# Designing a minibinder against a hemerythrin domain-containing protein

The target was a hemerythrin domain-containing protein from an Elusimicrobiota bacterium, or possibly one domain of it.

Target sequence: MTISEFFQKDHREIDAIFEAIPFEQPQLGTPAFEEFDRRLERHIIWEEEILFPGVCAKEPCLAQGPIQVMKLEHVEIRERKAASLACLRAGDGAAARRHAKAMLETLAAHNMKEEQILYPACDELLDESERLALLSRVRASGERKAGG

Starting binder: MKRKKERRKIMKELLKIIKRLMKEIVEVLKDHHHHHHHHHHRRRKLKRLLRALRILIQMMIIDMKQQ

Predicted complex (target, then binder):
Amino acid sequence: MTISEFFQKDHREIDAIFEAIPFEQPQLGTPAFEEFDRRLERHIIWEEEILFPGVCAKEPCLAQGPIQVMKLEHVEIRERKAASLACLRAGDGAAARRHAKAMLETLAAHNMKEEQILYPACDELLDESERLALLSRVRASGERKAGG
Amino acid sequence: MKRKKERRKIMKELLKIIKRLMKEIVEVLKDHHHHHHHHHHRRRKLKRLLRALRILIQMMIIDMKQQ
Repeated sequence: MTISEFFQKDHREIDAIFEAIPFEQPQLGTPAFEEFDRRLERHIIWEEEILFPGVCAKEPCLAQGPIQVMKLEHVEIRERKAASLACLRAGDGAAARRHAKAMLETLAAHNMKEEQILYPACDELLDESERLALLSRVRASGERKAGG
Repeated sequence: MKRKKERRKIMKELLKIIKRLMKEIVEVLKDHHHHHHHHHHRRRKLKRLLRALRILIQMMIIDMKQQ
């Protein structure tokens, strides 16, 4: 399994969770958004704690360029995600949808850059053994956080 | 308003990073002019900088299409 295959699959699963959120019914929308939030946070943590350090160890020039850009976008995504969830919890589905729409604009471009550019670059820079070891760490990290 | 301001900030940061990387490439090319042939360290550094620049330009193109 490649870096692209693993992380793109997670993008698709997270997309499906997001698309199913009933913003117009905040009582149902809140727990649905919380699952989206949990999965997206796990995805970002996997990248920032495992994937990005792993690829930057292989190619340090990425740290102050493409990886810096991805991390800046993660900050914005997290801010919009938090705002949308707060609105749902307050019962304001319309405001939650507006924040989620703004988040999705950044997230869609962000994921496109990862899928078309960054993840393939990771697969080029890491050999199969290195990719498998990295993905094993990612899976182990997900099991610990899911158990917590 | 805050949404527009944040996207403009990210694009400004992307351009600033590209500009910084281009300056590093120029400095490596200036050192090549003053050093002996077959300097493997400098050649490897140039390849790495060009890879990072290529990736950033490709990312910028995607962001521009989303405008």

All structures and binding effects here were computed, and only experiments could confirm them.

## Contacts along the two helices

Mutating the binder's arginine 20 to threonine and glutamine 58 to tryptophan made predicted binding fall sharply. Arg20, in the first helix, had only grazed the target's Gln64 and Gln68, and threonine made no lasting contact. Trp58, in the second helix, lay against the target's Ile117 as glutamine had. These contacts did not explain so large a loss.

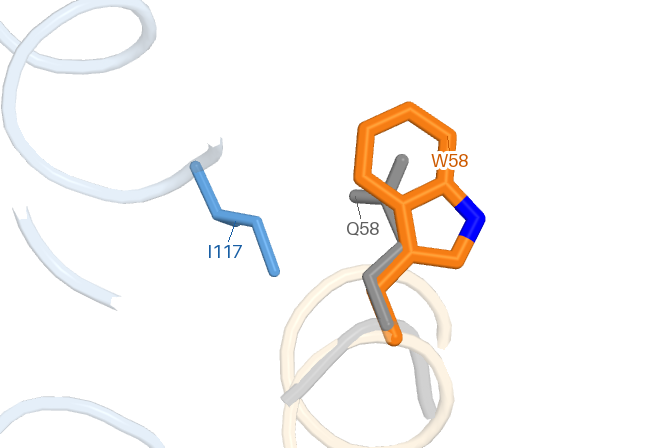
Glutamine 58 to tryptophan beside the target's Ile117, with the old side chain gray, the new one orange and target residues blue. These views use one predicted model apiece and draw its polar contacts as dashes; some don't hold up in repeat predictions, and the text doesn't count them.

Arginine 48 to leucine with methionine 59 to leucine weakened predicted binding. Leu48 still touched the target's Glu59 but lost the salt bridge to it and the contact with Cys61. Leu59 kept the target's Pro66 and Lys113 while exchanging Met70 for Ile117. Branched leucine may have fitted less well than flexible methionine, although either mutation could have been responsible.

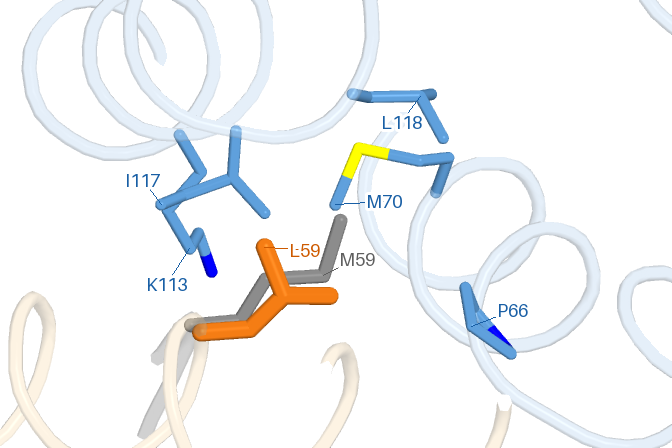
Methionine 59 to leucine among the target's Pro66, Met70, Lys113 and Ile117.

In the next mutant, arginine 3 to lysine, glutamate 6 to aspartate and glutamate 13 to aspartate kept modelled binding steady. Lys3 lost contact with the target's Arg80 and Ala102, and Asp6 with Glu76, while Asp13 still met Leu72. The lost contacts apparently contributed little.

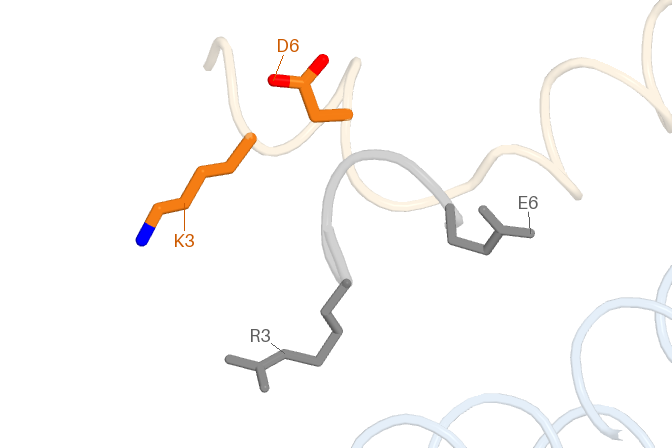
Glutamate 6 to aspartate and arginine 3 to lysine, with the parent laid onto the mutant's pose and no target residue near enough to draw.

For arginine 20 to glutamine with isoleucine 62 to arginine, predicted binding was lower. Gln20 had no stable partner. Ile62 had nestled among the target's Met112, Lys113, Gln116 and Ile117; arginine hydrogen-bonded to Gln116 but lost Ile117, as did the binder's Ile55. A charged group probably suited this largely nonpolar patch poorly.

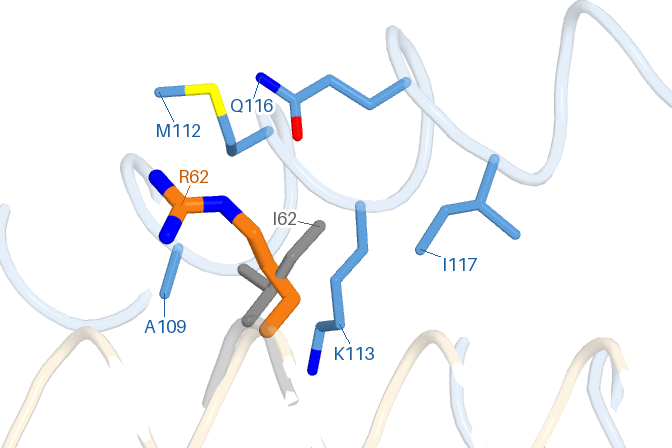
Isoleucine 62 to arginine near the target's Met112, Lys113, Gln116 and Ile117.

When arginine 3 was changed to tyrosine, glutamate 6 to alanine and arginine 20 to leucine, expected binding stayed put. Tyr3 rested on the target's Glu105 instead of Arg80 and Ala102, Ala6 touched Glu76 without a repelling charge, and Leu20 made no lasting contact. Arg20 thus seemed dispensable, which cast suspicion on the earlier Trp58 and Arg62.

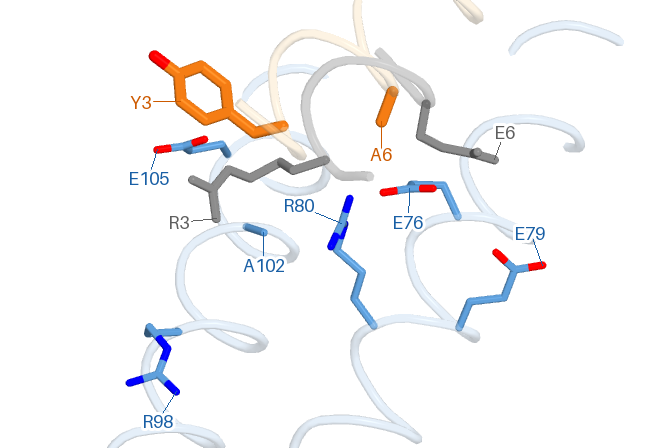
Arginine 3 to tyrosine and glutamate 6 to alanine near the target's Glu76, Arg80, Ala102 and Glu105.

Isoleucine 10 to leucine with leucine 56 to phenylalanine greatly weakened predicted binding. Residue 10 traded the target's Glu73 and Glu76 for Val69. Phe56 still lay on the target's Gly65 and Pro66, but the binder's Arg48 lost its contact with Cys61. A bulky ring so near the target backbone may have disturbed the fit, though it was not tested alone.

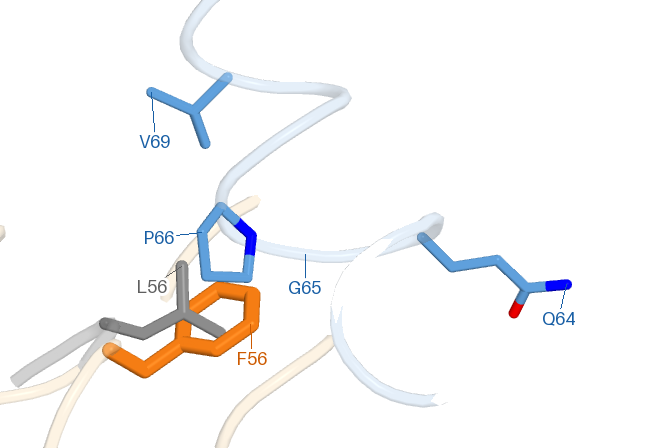
Leucine 56 to phenylalanine against the target's Gly65 and Pro66.

## Charged side chains around the interface

Together, arginine 3 to methionine, arginine 48 to glutamate and arginine 51 to lysine kept computed binding level. Met3 touched the target's Glu105. Glu48 replaced a salt bridge to the target's Glu59 with a like-charge pairing but still lay against Glu59 and Cys61. Lys51 preserved its own bridge to Glu59 while losing the target's Leu125. One bridge to this loop was apparently enough.

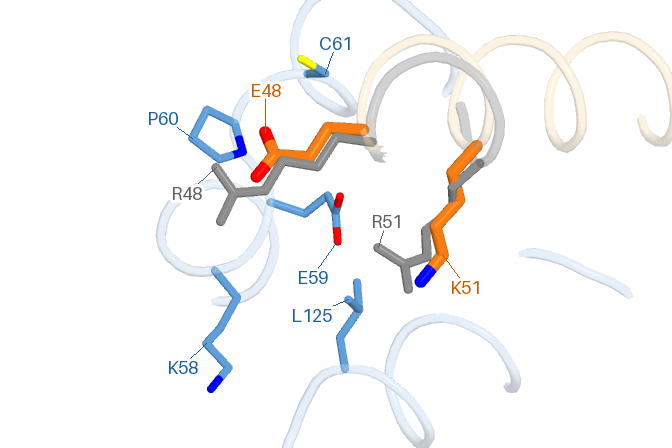
Arginine 48 to glutamate and arginine 51 to lysine near the target's Glu59, Cys61 and Leu125.

For arginine 7 to asparagine with arginine 8 to glutamate, predicted binding was about the same. Asn7 gave up a salt bridge to the target's Glu105, and residue 8 had no regular partner in either form. Exposed salt bridges often add little because water competes for both charges, which may have applied here.

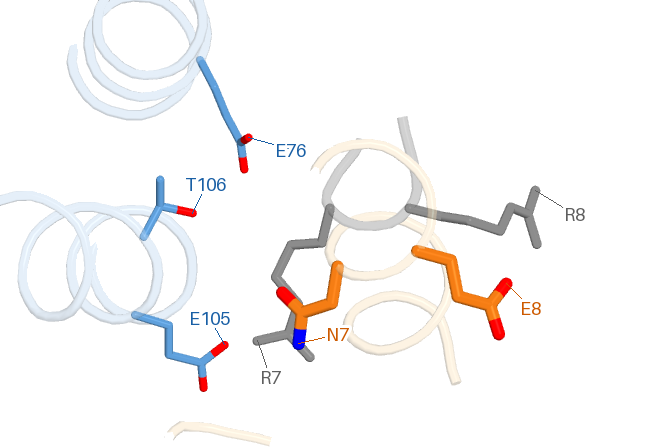
Arginine 7 to asparagine and arginine 8 to glutamate near the target's Glu76, Glu105 and Thr106.

With lysine 2 changed to glutamate and aspartate 63 to serine, modelled binding went down. Residue 2 merely brushed the target's Arg80 before and after. Asp63 had formed a salt bridge with the target's Lys113, whereas serine offered only a hydrogen bond. That bridge, beside the nonpolar contacts, seemed worth having despite the target's nearby Glu73.

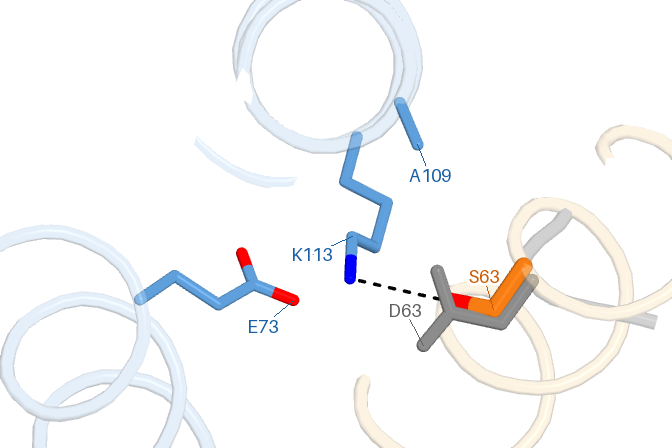
Aspartate 63 to serine near the target's Glu73 and Lys113.

Glutamate 6 to aspartate with glutamine 58 to glutamate left predicted binding much as it was. Asp6 gained a salt bridge to the target's Arg80 but remained near the like-charged Glu76. Glu58 lay on the target's Ile117 as before, suggesting that this position tolerated a charge on a side chain of similar size.

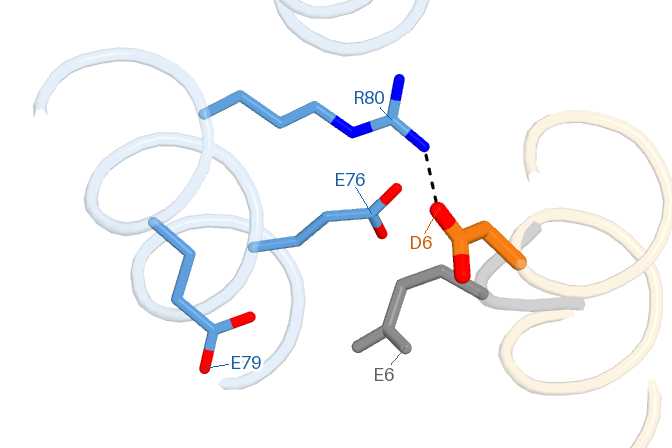
Glutamate 6 to aspartate near the target's Glu76, Glu79 and Arg80.

## The target's loop and neighboring helices

Here arginine 48 to glutamine and glutamine 66 to methionine raised predicted binding. Gln48 lost its salt bridge but stayed against the target's Glu59 and Cys61, and the binder's Lys45 also reached Cys61. Gln66 had touched only the target's Ala109; methionine covered Ala108, Ala109 and Met112. Extending the nonpolar contact was a plausible cause, although neither mutation was isolated. This mutant became the parent.

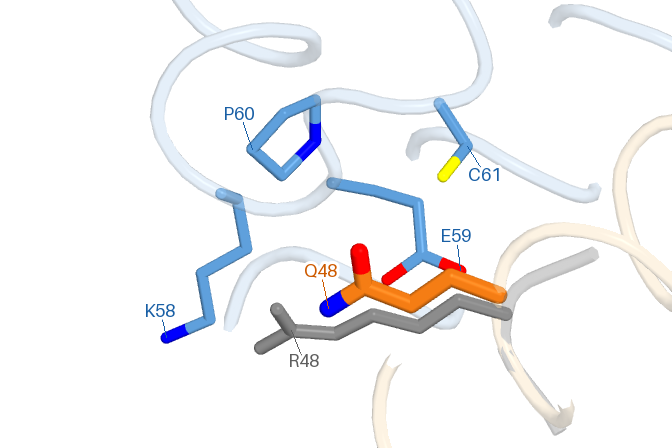
Arginine 48 to glutamine beside the target's Glu59 and Cys61.

For isoleucine 10 to arginine, leucine 21 to tyrosine and glutamate 24 to glutamine, predicted binding was higher. Ile10 had rested on the target's Glu73, whereas arginine formed a salt bridge with Glu76. Leu21 had made no lasting contact, but tyrosine lay on the target's Gln64 and Gly65 and hydrogen-bonded to the backbone of Cys61 and Gly65. Residue 24 stayed clear of the target. Either new interaction could have helped, and all three mutations passed into the new parent.

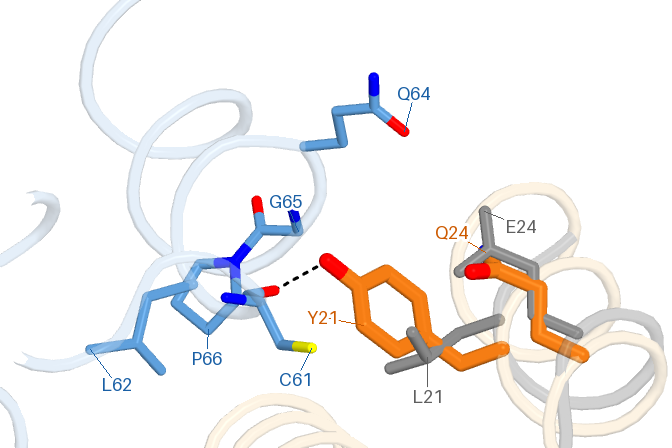
Leucine 21 to tyrosine and glutamate 24 to glutamine near the target's Cys61, Gln64 and Gly65.

When glutamate 6 was mutated to arginine and isoleucine 17 to methionine, expected binding held steady. Residue 6 exchanged a salt bridge with the target's Arg80 for one with Glu76, while sitting near Arg80's like charge. Met17 reached beyond the target's Gly65 to Gln68 and Val69. The added contact brought no evident gain, and the parent was retained.

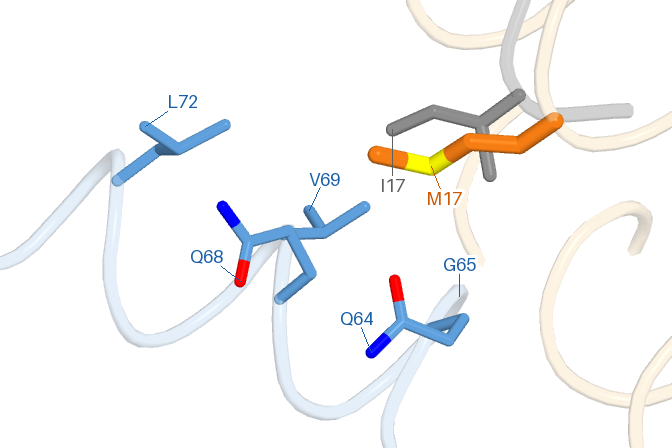
Isoleucine 17 to methionine near the target's Gly65, Gln68 and Val69.

Arginine 10 to isoleucine, methionine 59 to glutamate and isoleucine 62 to valine severely weakened predicted binding. The mutant could not be placed reliably on the target, so its contacts were unknown. In the parent, Arg10 had paired with the target's Glu76, Met59 had touched Pro66, Met70 and Lys113, and Ile62 had sat among Met112, Lys113, Gln116 and Ile117. Since earlier designs accommodated Ile10, burying a charge at 59 or shortening 62 seemed the likelier cause.

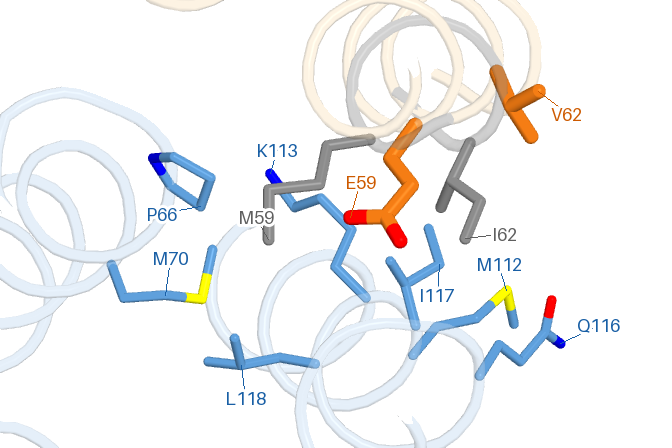
Methionine 59 to glutamate and isoleucine 62 to valine, laid onto the parent's pose near the target's Pro66, Met70, Met112 and Ile117.

Here tyrosine 21 to leucine, arginine 51 to leucine and aspartate 63 to tyrosine lowered modelled binding sharply. Leu21 lost the backbone hydrogen bonds and only skimmed the target's Gln64 and Gly65. Leu51 lost the salt bridge to the target's Glu59 and the contact with Leu125, and Tyr63 no longer engaged Lys113. Several polar links vanished at once, so their individual worth remained uncertain.

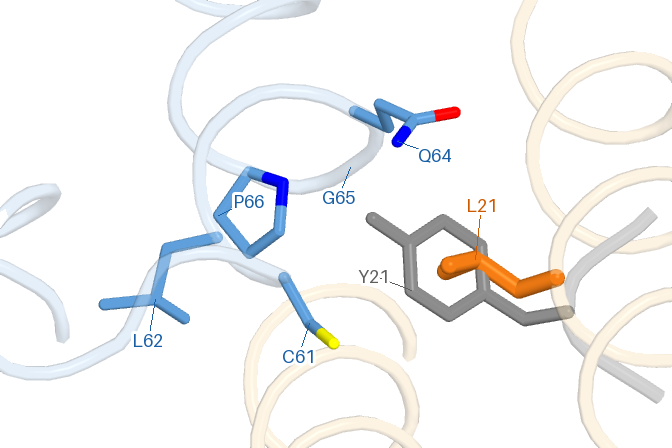
Tyrosine 21 to leucine beside the target's Cys61, Gln64 and Gly65.

For leucine 49 to phenylalanine, methionine 59 to proline and isoleucine 62 to phenylalanine, predicted binding was far lower. Again no trustworthy bound arrangement emerged. In the parent, Leu49 had touched the target's Cys61, while Met59 and Ile62 had covered the patch around Pro66 and Ile117. Proline may have disrupted the second helix, and either ring may have crowded the interface.

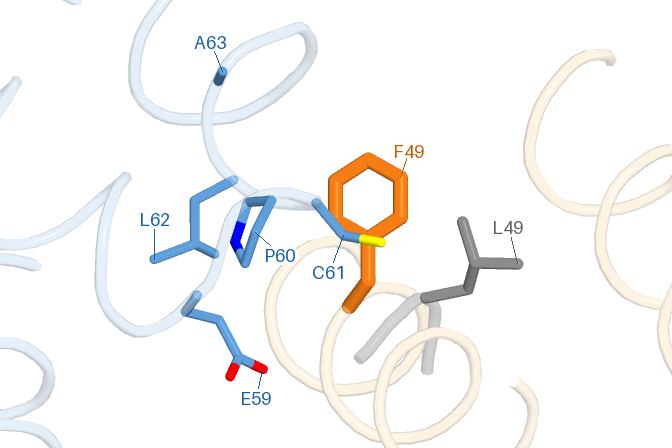
Leucine 49 to phenylalanine, laid onto the parent's pose near the target's Glu59, Pro60 and Cys61.

## What the target favored

The best design carried Arg10, Tyr21, Gln24, Gln48 and Met66. It had a confidently modelled interface and was predicted to bind far better than the starting binder.

Final binder: MKRKKERRKRMKELLKIIKRYMKQIVEVLKDHHHHHHHHHHRRRKLKQLLRALRILIQMMIIDMKMQ

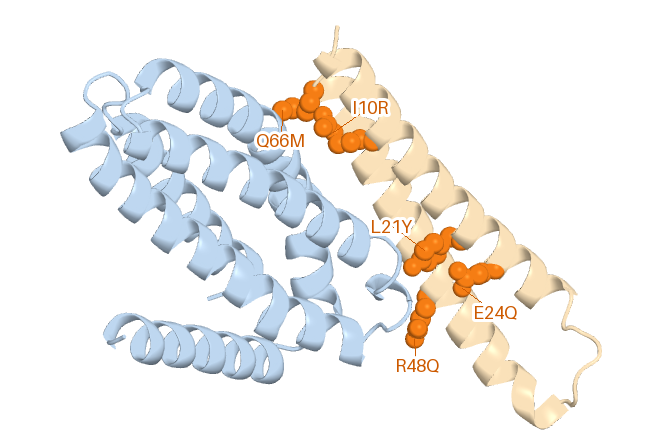
The final complex, with the target pale blue, the binder pale orange and the side chains that differ from the start as orange spheres.

The predictions favored a nonpolar face on the binder's second helix: Ile55, Leu56, Met59 and Ile62 against the target's Gly65, Pro66, Met70, Met112 and Ile117, extended by Met66 toward Ala108 and Ala109. Around it, they favored an acid at binder position 63 for the target's Lys113, a base at 51 for Glu59, arginine at 10 for Glu76, and tyrosine at 21 to hydrogen-bond to the backbone of Cys61 and Gly65. Binder position 48 accepted polar side chains of varied charge, and positions 3, 6, 7 and 8 tolerated substitution.

The predictions argued against large rings at binder positions 56 and 58, against replacing Met59 or Ile62, particularly with a charged residue or proline, and against removing the charges at 51 and 63. Because every mutant combined mutations, these preferences remained inferences.